Substitutions at the interface between a nanobody and a PucR helix-turn-helix protein

The starting design is a 112-residue nanobody that rests its CDR2, CDR3 and part of its framework against a largely helical surface of the target, a PucR C-terminal helix-turn-helix domain-containing protein from Actinomycetes. Nothing here is measured; structures and outcomes alike are predictions.

Target sequence: MSGIARSLARGPELLATLERYYAHDMHRRNTAAALNIHPRTLDYRLQRVRQLTDVDPGSARGVRILSAVVARASSGAWTT

Starting binder sequence: EVQLVESGGGLVQAGGSLRLSCVASGITGNHLLMAWYRQPPGNERDWVATIIREDTVDADSVKGRFTVSRDNAKNTLYLQMNSLEPEDTATYYCWDFRTEIWGQGTLVTVSS

This is the structural model for those sequences.
């Protein structure tokens, strides 16, 4: 398990948040609505992602790295 | 559709052990990421432990005392709690990443 994946495993709701964030093209209000949370809660969770991983989820690099981590967590990529 | 049911909670003396179970029903596909949370009385729900496939990560407050495991054949997630302390008193919830569903919770009370 990668270092970023291990960091996010300490806040597994953050993985779900990132999945919805990228699925909704990083739209703040649409993402918050899909998660059934207030937009400020989304801001807090994205800040926590940056604190835990040192990767900005809103950056181009963040999209590339974090979307791959989320895809592995939600798909059969880690199944036999 | 998907339902998570926790069990195994109860009253236990400090220093004792309990094993919690979370049975997942209505599952379709792989539920590789699951977690345990706990909510102490009058407090917010706190993360306890995560399992991703066969890898586990534990909160510092429970490190070395709690072990999370899974039996995929039974669709059951376990939390083995050893060396219990009064501070471990809480309602324990399991959570599934894919569905974002919570269980109903099972109460653990640790008396001194």
């Amino acid at each position: 398990m990668s270092g970023i994946a291990r960091s996010l495993a300490r806040g597994p709701e953050l993985l779900a948040t990132l999945e919805r964030y990228y699925a909704h093209d990083m739209h703040r209000r649409n993402t918050a609505a899909a998660l059934n949370i207030h937009p400020r809660t989304l801001d807090y969770r994205l800040q926590r992602v940056r604190q835990l991983t040192d990767v900005d989820p809103g950056s181009a690099r963040g999209v590339r790295i974090l979307s791959a981590v989320v895809a592995r967590a939600s798909s059969g990529a880690w199944t036999t | 559709e998907v339902q998570l049911v926790e069990s195994g909670g109860g009253l236990v003396q400090a220093g004792g052990s309990l094993r919690l179970s979370c049975v997942a029903s209505g599952i379709t596909g792989n539920h590789l990421l699951m977690a345990w949370y706990r909510q102490p009385p009058g407090n917010e729900r706190d993360w306890v432990a995560t399992i991703i496939r066969e890898d586990t990560v534990d909160a510092d407050s429970v490190k070395g005392r709690f072990t999370v495991s899974r039996d995929n054949a039974k669709n059951t997630l376990y939390l083995q709690m050893n060396s219990l302390e009064p501070e471990d008193t809480a309602t324990y919830y399991c959570w599934d990443f894919r569905t974002e569903i919570w269980g109903q919770g099972t109460l653990v009370t640790v008396s001194s």

Numbering is sequential along each chain and follows no antibody scheme. Binder residues Y37, W47 and W95 gather around target P12, while T50 and V57 meet target A9. Salt bridges join binder D60 to target R10 and binder E100 to target R20. Each design introduces substitutions into the best binder so far, called the reference.

The first design combines R53I and D55E in CDR2, where R53 grazes target R72 and D55 lies against target M1. Judged against the reference, its predicted hold on the target is looser. No reliable pose emerges, so contacts cannot explain the loss, and the starting design remains the reference.

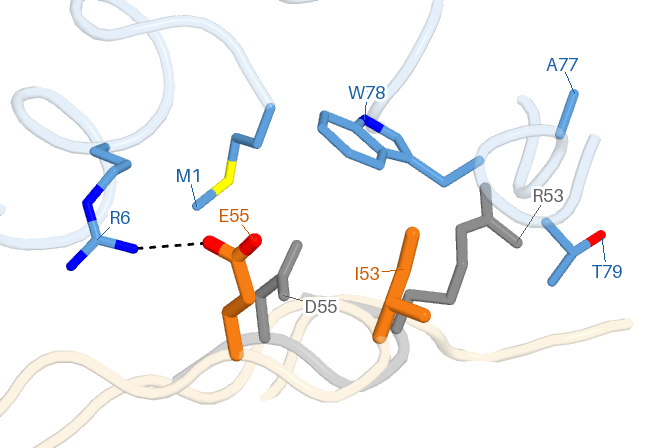
R53I and D55E near target M1, R6 and W78, with old side chains in gray, new ones in orange and target residues in blue. Throughout, dashed lines are the polar contacts of just the one model drawn; some don't hold up in repeat predictions, and the text doesn't count them.

The next design pairs L32M in CDR1 with R53G, replacing residues that only brush target S75 and R72, respectively. It is predicted to be about as good a binder as the reference. M32 settles against target G76, whereas G53 has no lasting contact. Both positions appear peripheral in this pose, and neither substitution is kept.

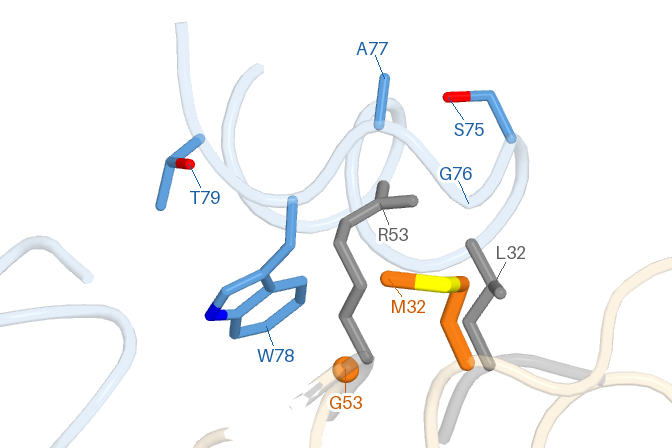
L32M and R53G beside target residues S75 to T79.

N30I, R53G and F97Y are then made together. N30 and R53 skim target G76 and R72, respectively, while F97 in CDR3 lies against target L15, A16, E19 and S74. Their computed effect is essentially to leave binding as it was. I30 and G53 find no steady partner, and Y97 contacts target L15, A16 and A73 and hydrogen-bonds to S74. Gains and losses may cancel, and the reference stands.

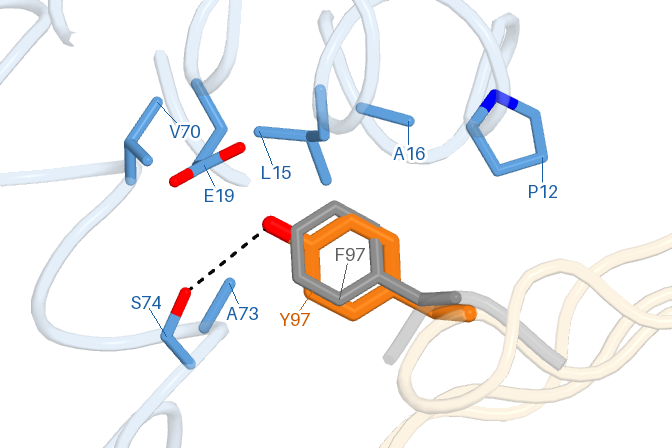
F97Y among target L15, A16, E19, A73 and S74.

L33T alters a CDR1 leucine in marginal contact with target P12, L15 and A73. Introduced into this binder, it is a predicted improvement for binding. T33 hydrogen-bonds to the backbone of target A73, and binder R53 now rests against target R72. A small hydroxyl-bearing side chain probably suits this accessible backbone better than a loosely fitted leucine. The design becomes the reference.

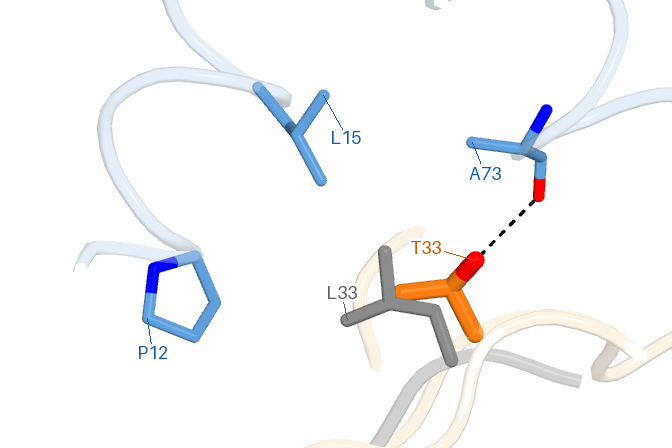
L33T with target P12, L15 and A73.

H31S replaces a CDR1 histidine that has no consistent contact with the target. There is reason to expect that it makes binding neither appreciably stronger nor weaker. S31 is similarly unengaged, which may explain the indifference, although binder N30 loses its hydrogen bond to the backbone of target G76. The design is set aside.

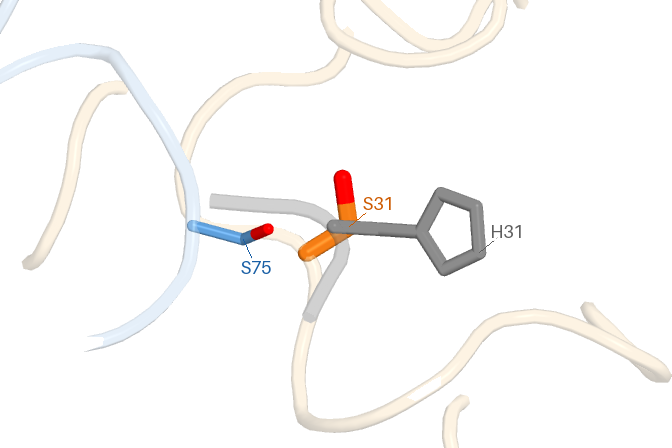
H31S and target S75.

N30I removes the CDR1 asparagine that, in the reference, touches target G76 and hydrogen-bonds to its backbone. The upshot is a design predicted to bind about the same. I30 only grazes target G76, suggesting that the hydrogen bond is worth little, as is common where water can take a partner's place. The reference is unchanged.

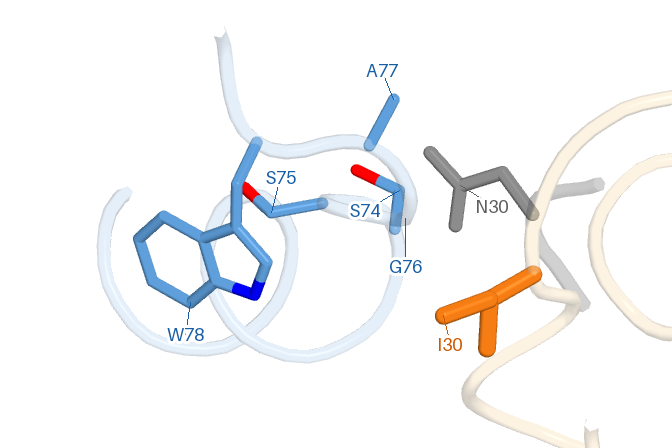
N30I alongside target residues S74 to W78.

L32N puts an amide in place of the CDR1 leucine lying against target S75 and G76. Compared with the reference, the modelled hold is neither clearly firmer nor looser. N32 hydrogen-bonds to the backbone of target S75, apparently an even exchange for the leucine's packing, and the design is not adopted.

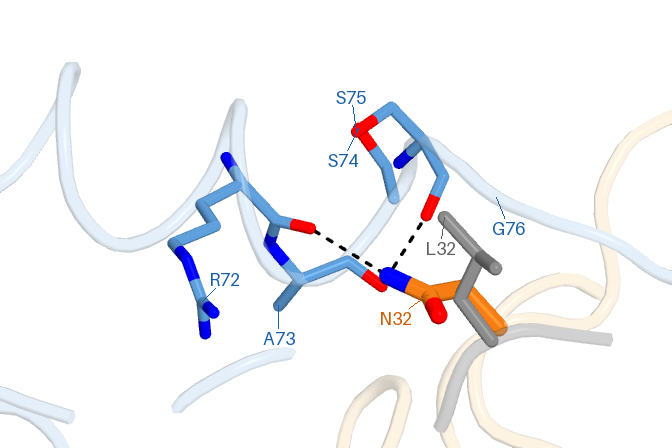
L32N beside target residues R72 to G76.

The following design combines N30I, H31S and F97L. In the reference, N30 hydrogen-bonds to the backbone of target G76, H31 is unengaged, and F97 contacts target L15, A16, E19, A73 and S74. This design is predicted to be a better binder than the reference. I30 now lies against target W78, their backbones hydrogen-bonded, and the backbone of S31 bonds to the same tryptophan. L97 retains target L15, A16 and A73, while target S75 gains a hydrogen bond from binder R53 and loses contact with binder L32.

Since N30I and H31S are each neutral alone, the smaller L97 may help CDR1 settle against target W78. F97L is not tested alone, however, so the credit belongs to the set, and all three substitutions enter the reference.

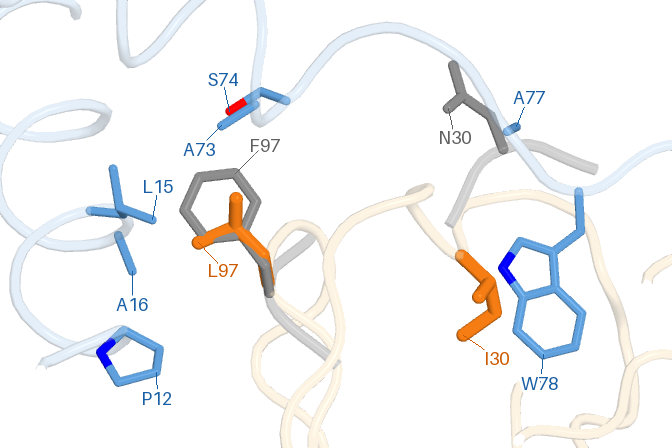
F97L and N30I with target L15, A16, A73 and W78.

S31R and I52A alter the serine whose backbone bonds to target W78 and the CDR2 isoleucine that contacts target A9 and A73. Their computed effect is to reduce binding greatly. The pose shifts: R31 has no stable partner, A52 meets target W78, binder I30 and M34 lose that tryptophan, and binder A35 leaves target P12. New contacts elsewhere evidently do not compensate. Lost hydrophobic bulk at position 52, the long charged arginine, or both could be responsible, and neither substitution is retained.

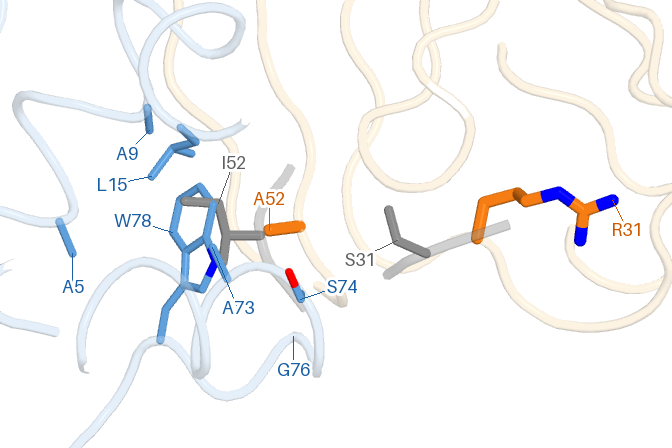
I52A and S31R with target A5, A9, A73 and W78.

L32N, R53G and V57Y come next. L32 touches target G76 and A77, and V57 in CDR2 touches target R6 and A9. R53 hydrogen-bonds to target S75 and the backbone of target R72, despite the nearby like charge. In this binder, the combination is a predicted setback. N32 bonds to the backbone of target R72 and S75, and Y57 keeps the valine's partners, but G53 is disengaged and binder D55 loses target M1. The arginine, dispensable when it hardly reached the target, may matter now that it forms hydrogen bonds, though the bulkier tyrosine could also be costly. The reference stays.

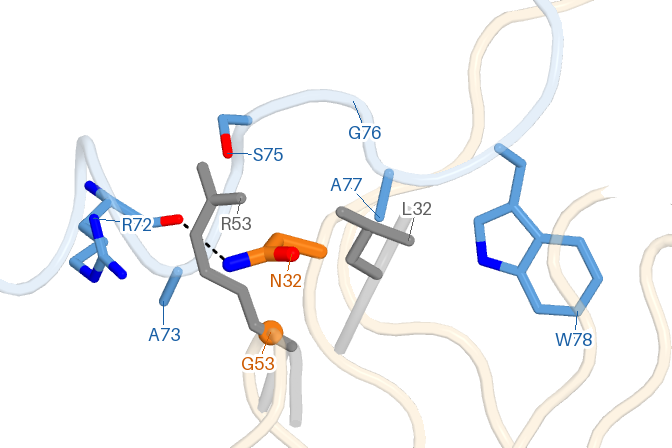
L32N and R53G near target R72, A73, S75 and A77.

W95F reduces the size of the CDR3 aromatic residue that covers target P12, E13 and A16. There is reason to expect that it makes binding far weaker. The design cannot be placed on the target with confidence and is discarded. The reference contacts suggest that this stretch of helix needs the broad indole surface, which a phenyl ring cannot supply.

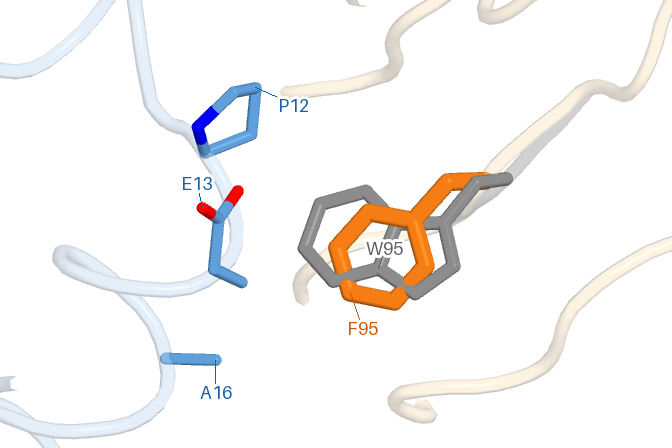
W95F with target P12, E13 and A16.

Another design joins W95F, opposite the same helix, to I27Q in CDR1, where I27 lightly touches target W78 and T80. The upshot is that it is predicted to bind far worse. It has no dependable pose and is dropped. W95F alone suffices for a large loss, so little can be inferred about I27Q except that it offers no rescue.

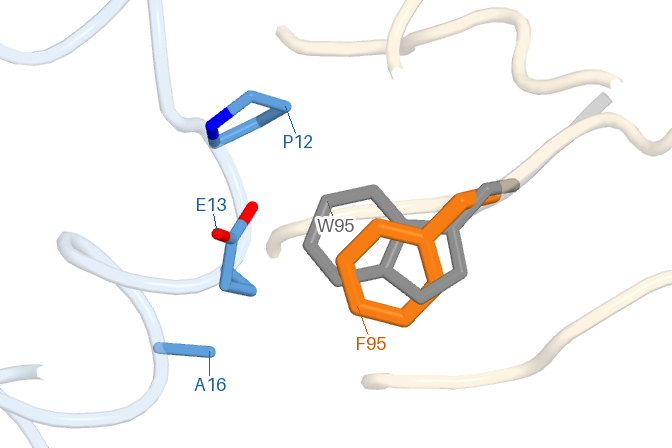
W95F, in the design also carrying I27Q, with target P12, E13 and A16.

T50S removes a methyl group from the CDR2 threonine that hydrogen-bonds to the backbone of target A9 and nestles against A9 and P12. Judged against the reference, the predicted hold is looser. S50 preserves the hydrogen bond but not the packing, which implies that the methyl group contributes in its own right. Threonine is kept.

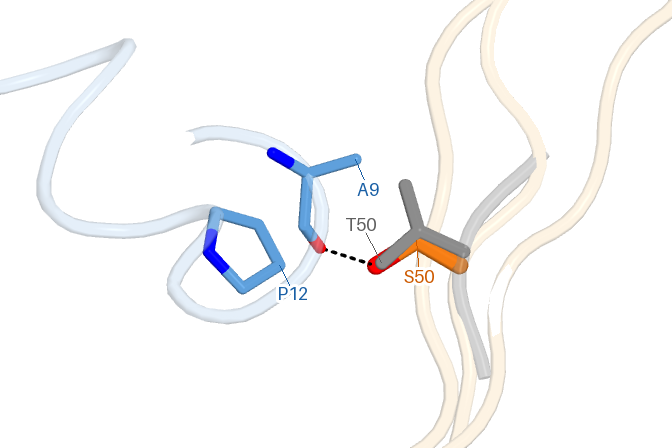
T50S beside target A9 and P12.

L32N is next paired with E100L in CDR3. L32 contacts target G76 and A77, while E100 touches target A16 and forms the salt bridge with target R20. This design is predicted to be a better binder than the reference. N32 lies against target S75, L100 reaches target L35, and the backbone of binder R98 hydrogen-bonds to target R20. Binder L97 trades target A73 for S74, and binder R53 loses its bond to target S75. Hydrophobic contact may be worth more here than a salt bridge competing with water. The earlier neutrality of L32N points toward E100L, but that comparison involves a different reference. Both substitutions are carried forward.

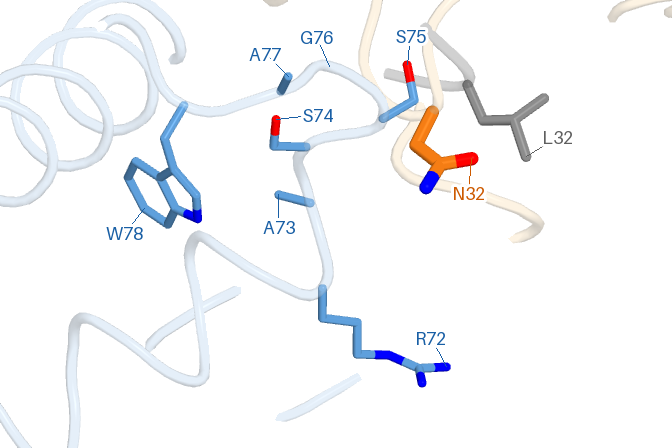
L32N, in the design also carrying E100L, beside target residues R72 to W78.

T50Y and R98D replace the threonine bonded to the backbone of target A9 and the CDR3 arginine whose own backbone bonds to target R20. Their computed effect is to reduce binding sharply. No trustworthy pose is available to show why. Tyrosine may be too large for the threonine's site, but the charge reversal at position 98 cannot be excluded, and the pair is rejected.

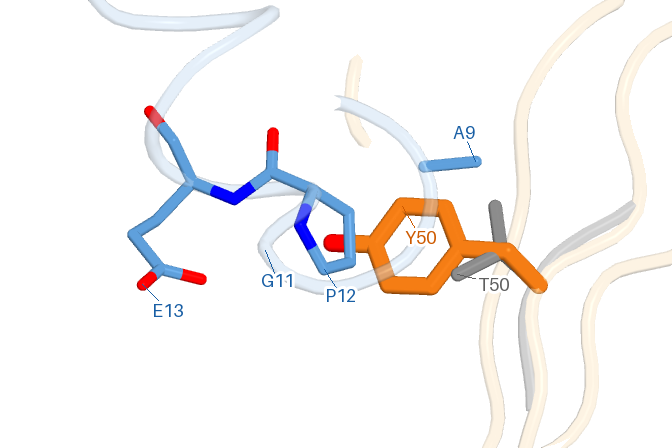
T50Y, laid onto the reference pose, with target A9, G11, P12 and E13.

W95F is also made in the updated reference, where W95 still covers target P12, E13 and A16. Introduced here, it is a large predicted setback for binding. F95 has no persistent contact, binder L97 moves from target A16 and S74 to P12, and binder V57 loses target R6. Tryptophan thus seems to support the seating of other residues as well, and it is retained.

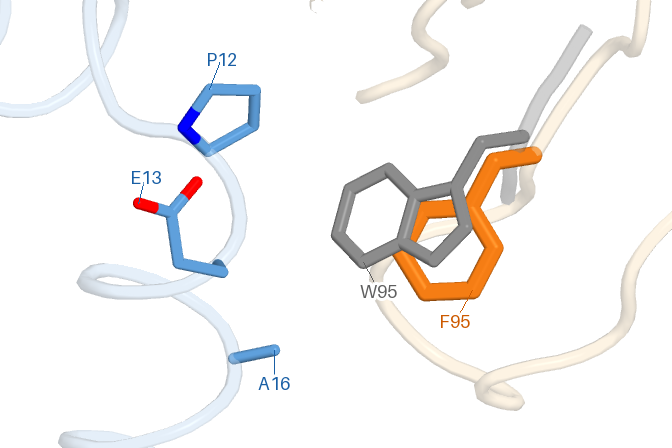
W95F in the updated reference, with target P12, E13 and A16.

The best design overall carries N30I, H31S, L32N, L33T, F97L and E100L. Its interface is modelled with confidence, and it is predicted to bind far better than the starting design.

Final binder sequence: EVQLVESGGGLVQAGGSLRLSCVASGITGISNTMAWYRQPPGNERDWVATIIREDTVDADSVKGRFTVSRDNAKNTLYLQMNSLEPEDTATYYCWDLRTLIWGQGTLVTVSS

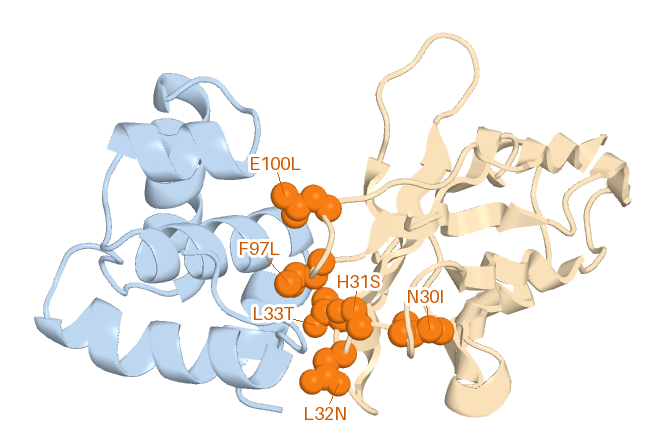
The whole final complex, with the target in pale blue, the binder in pale orange and side chains that differ from the start as orange spheres.

The predictions favor a binder that closely covers the target surface from A9 to A16. The clearest preferences are for a broad tryptophan at binder position 95 and a threonine at 50, which supplies both a hydroxyl and a methyl group. Binder A35, Y37 and W47 surround target P12, and binder D58 and D60 engage target R10, although none of these five is varied. At binder position 33, a threonine able to bond to the backbone of target A73 is preferred to leucine.

On evidence from combined substitutions, the predictions also favor leucines at binder positions 97 and 100, the former facing target L15 and A16 and the latter target L35, together with binder I30, S31 and N32. They argue against shrinking binder W95 or T50 and, with less certainty about the residue responsible, against the sets containing I52A, T50Y or the loss of an engaged R53. An added hydrogen bond does not by itself assure a predicted gain, and a preserved one need not make up for lost packing.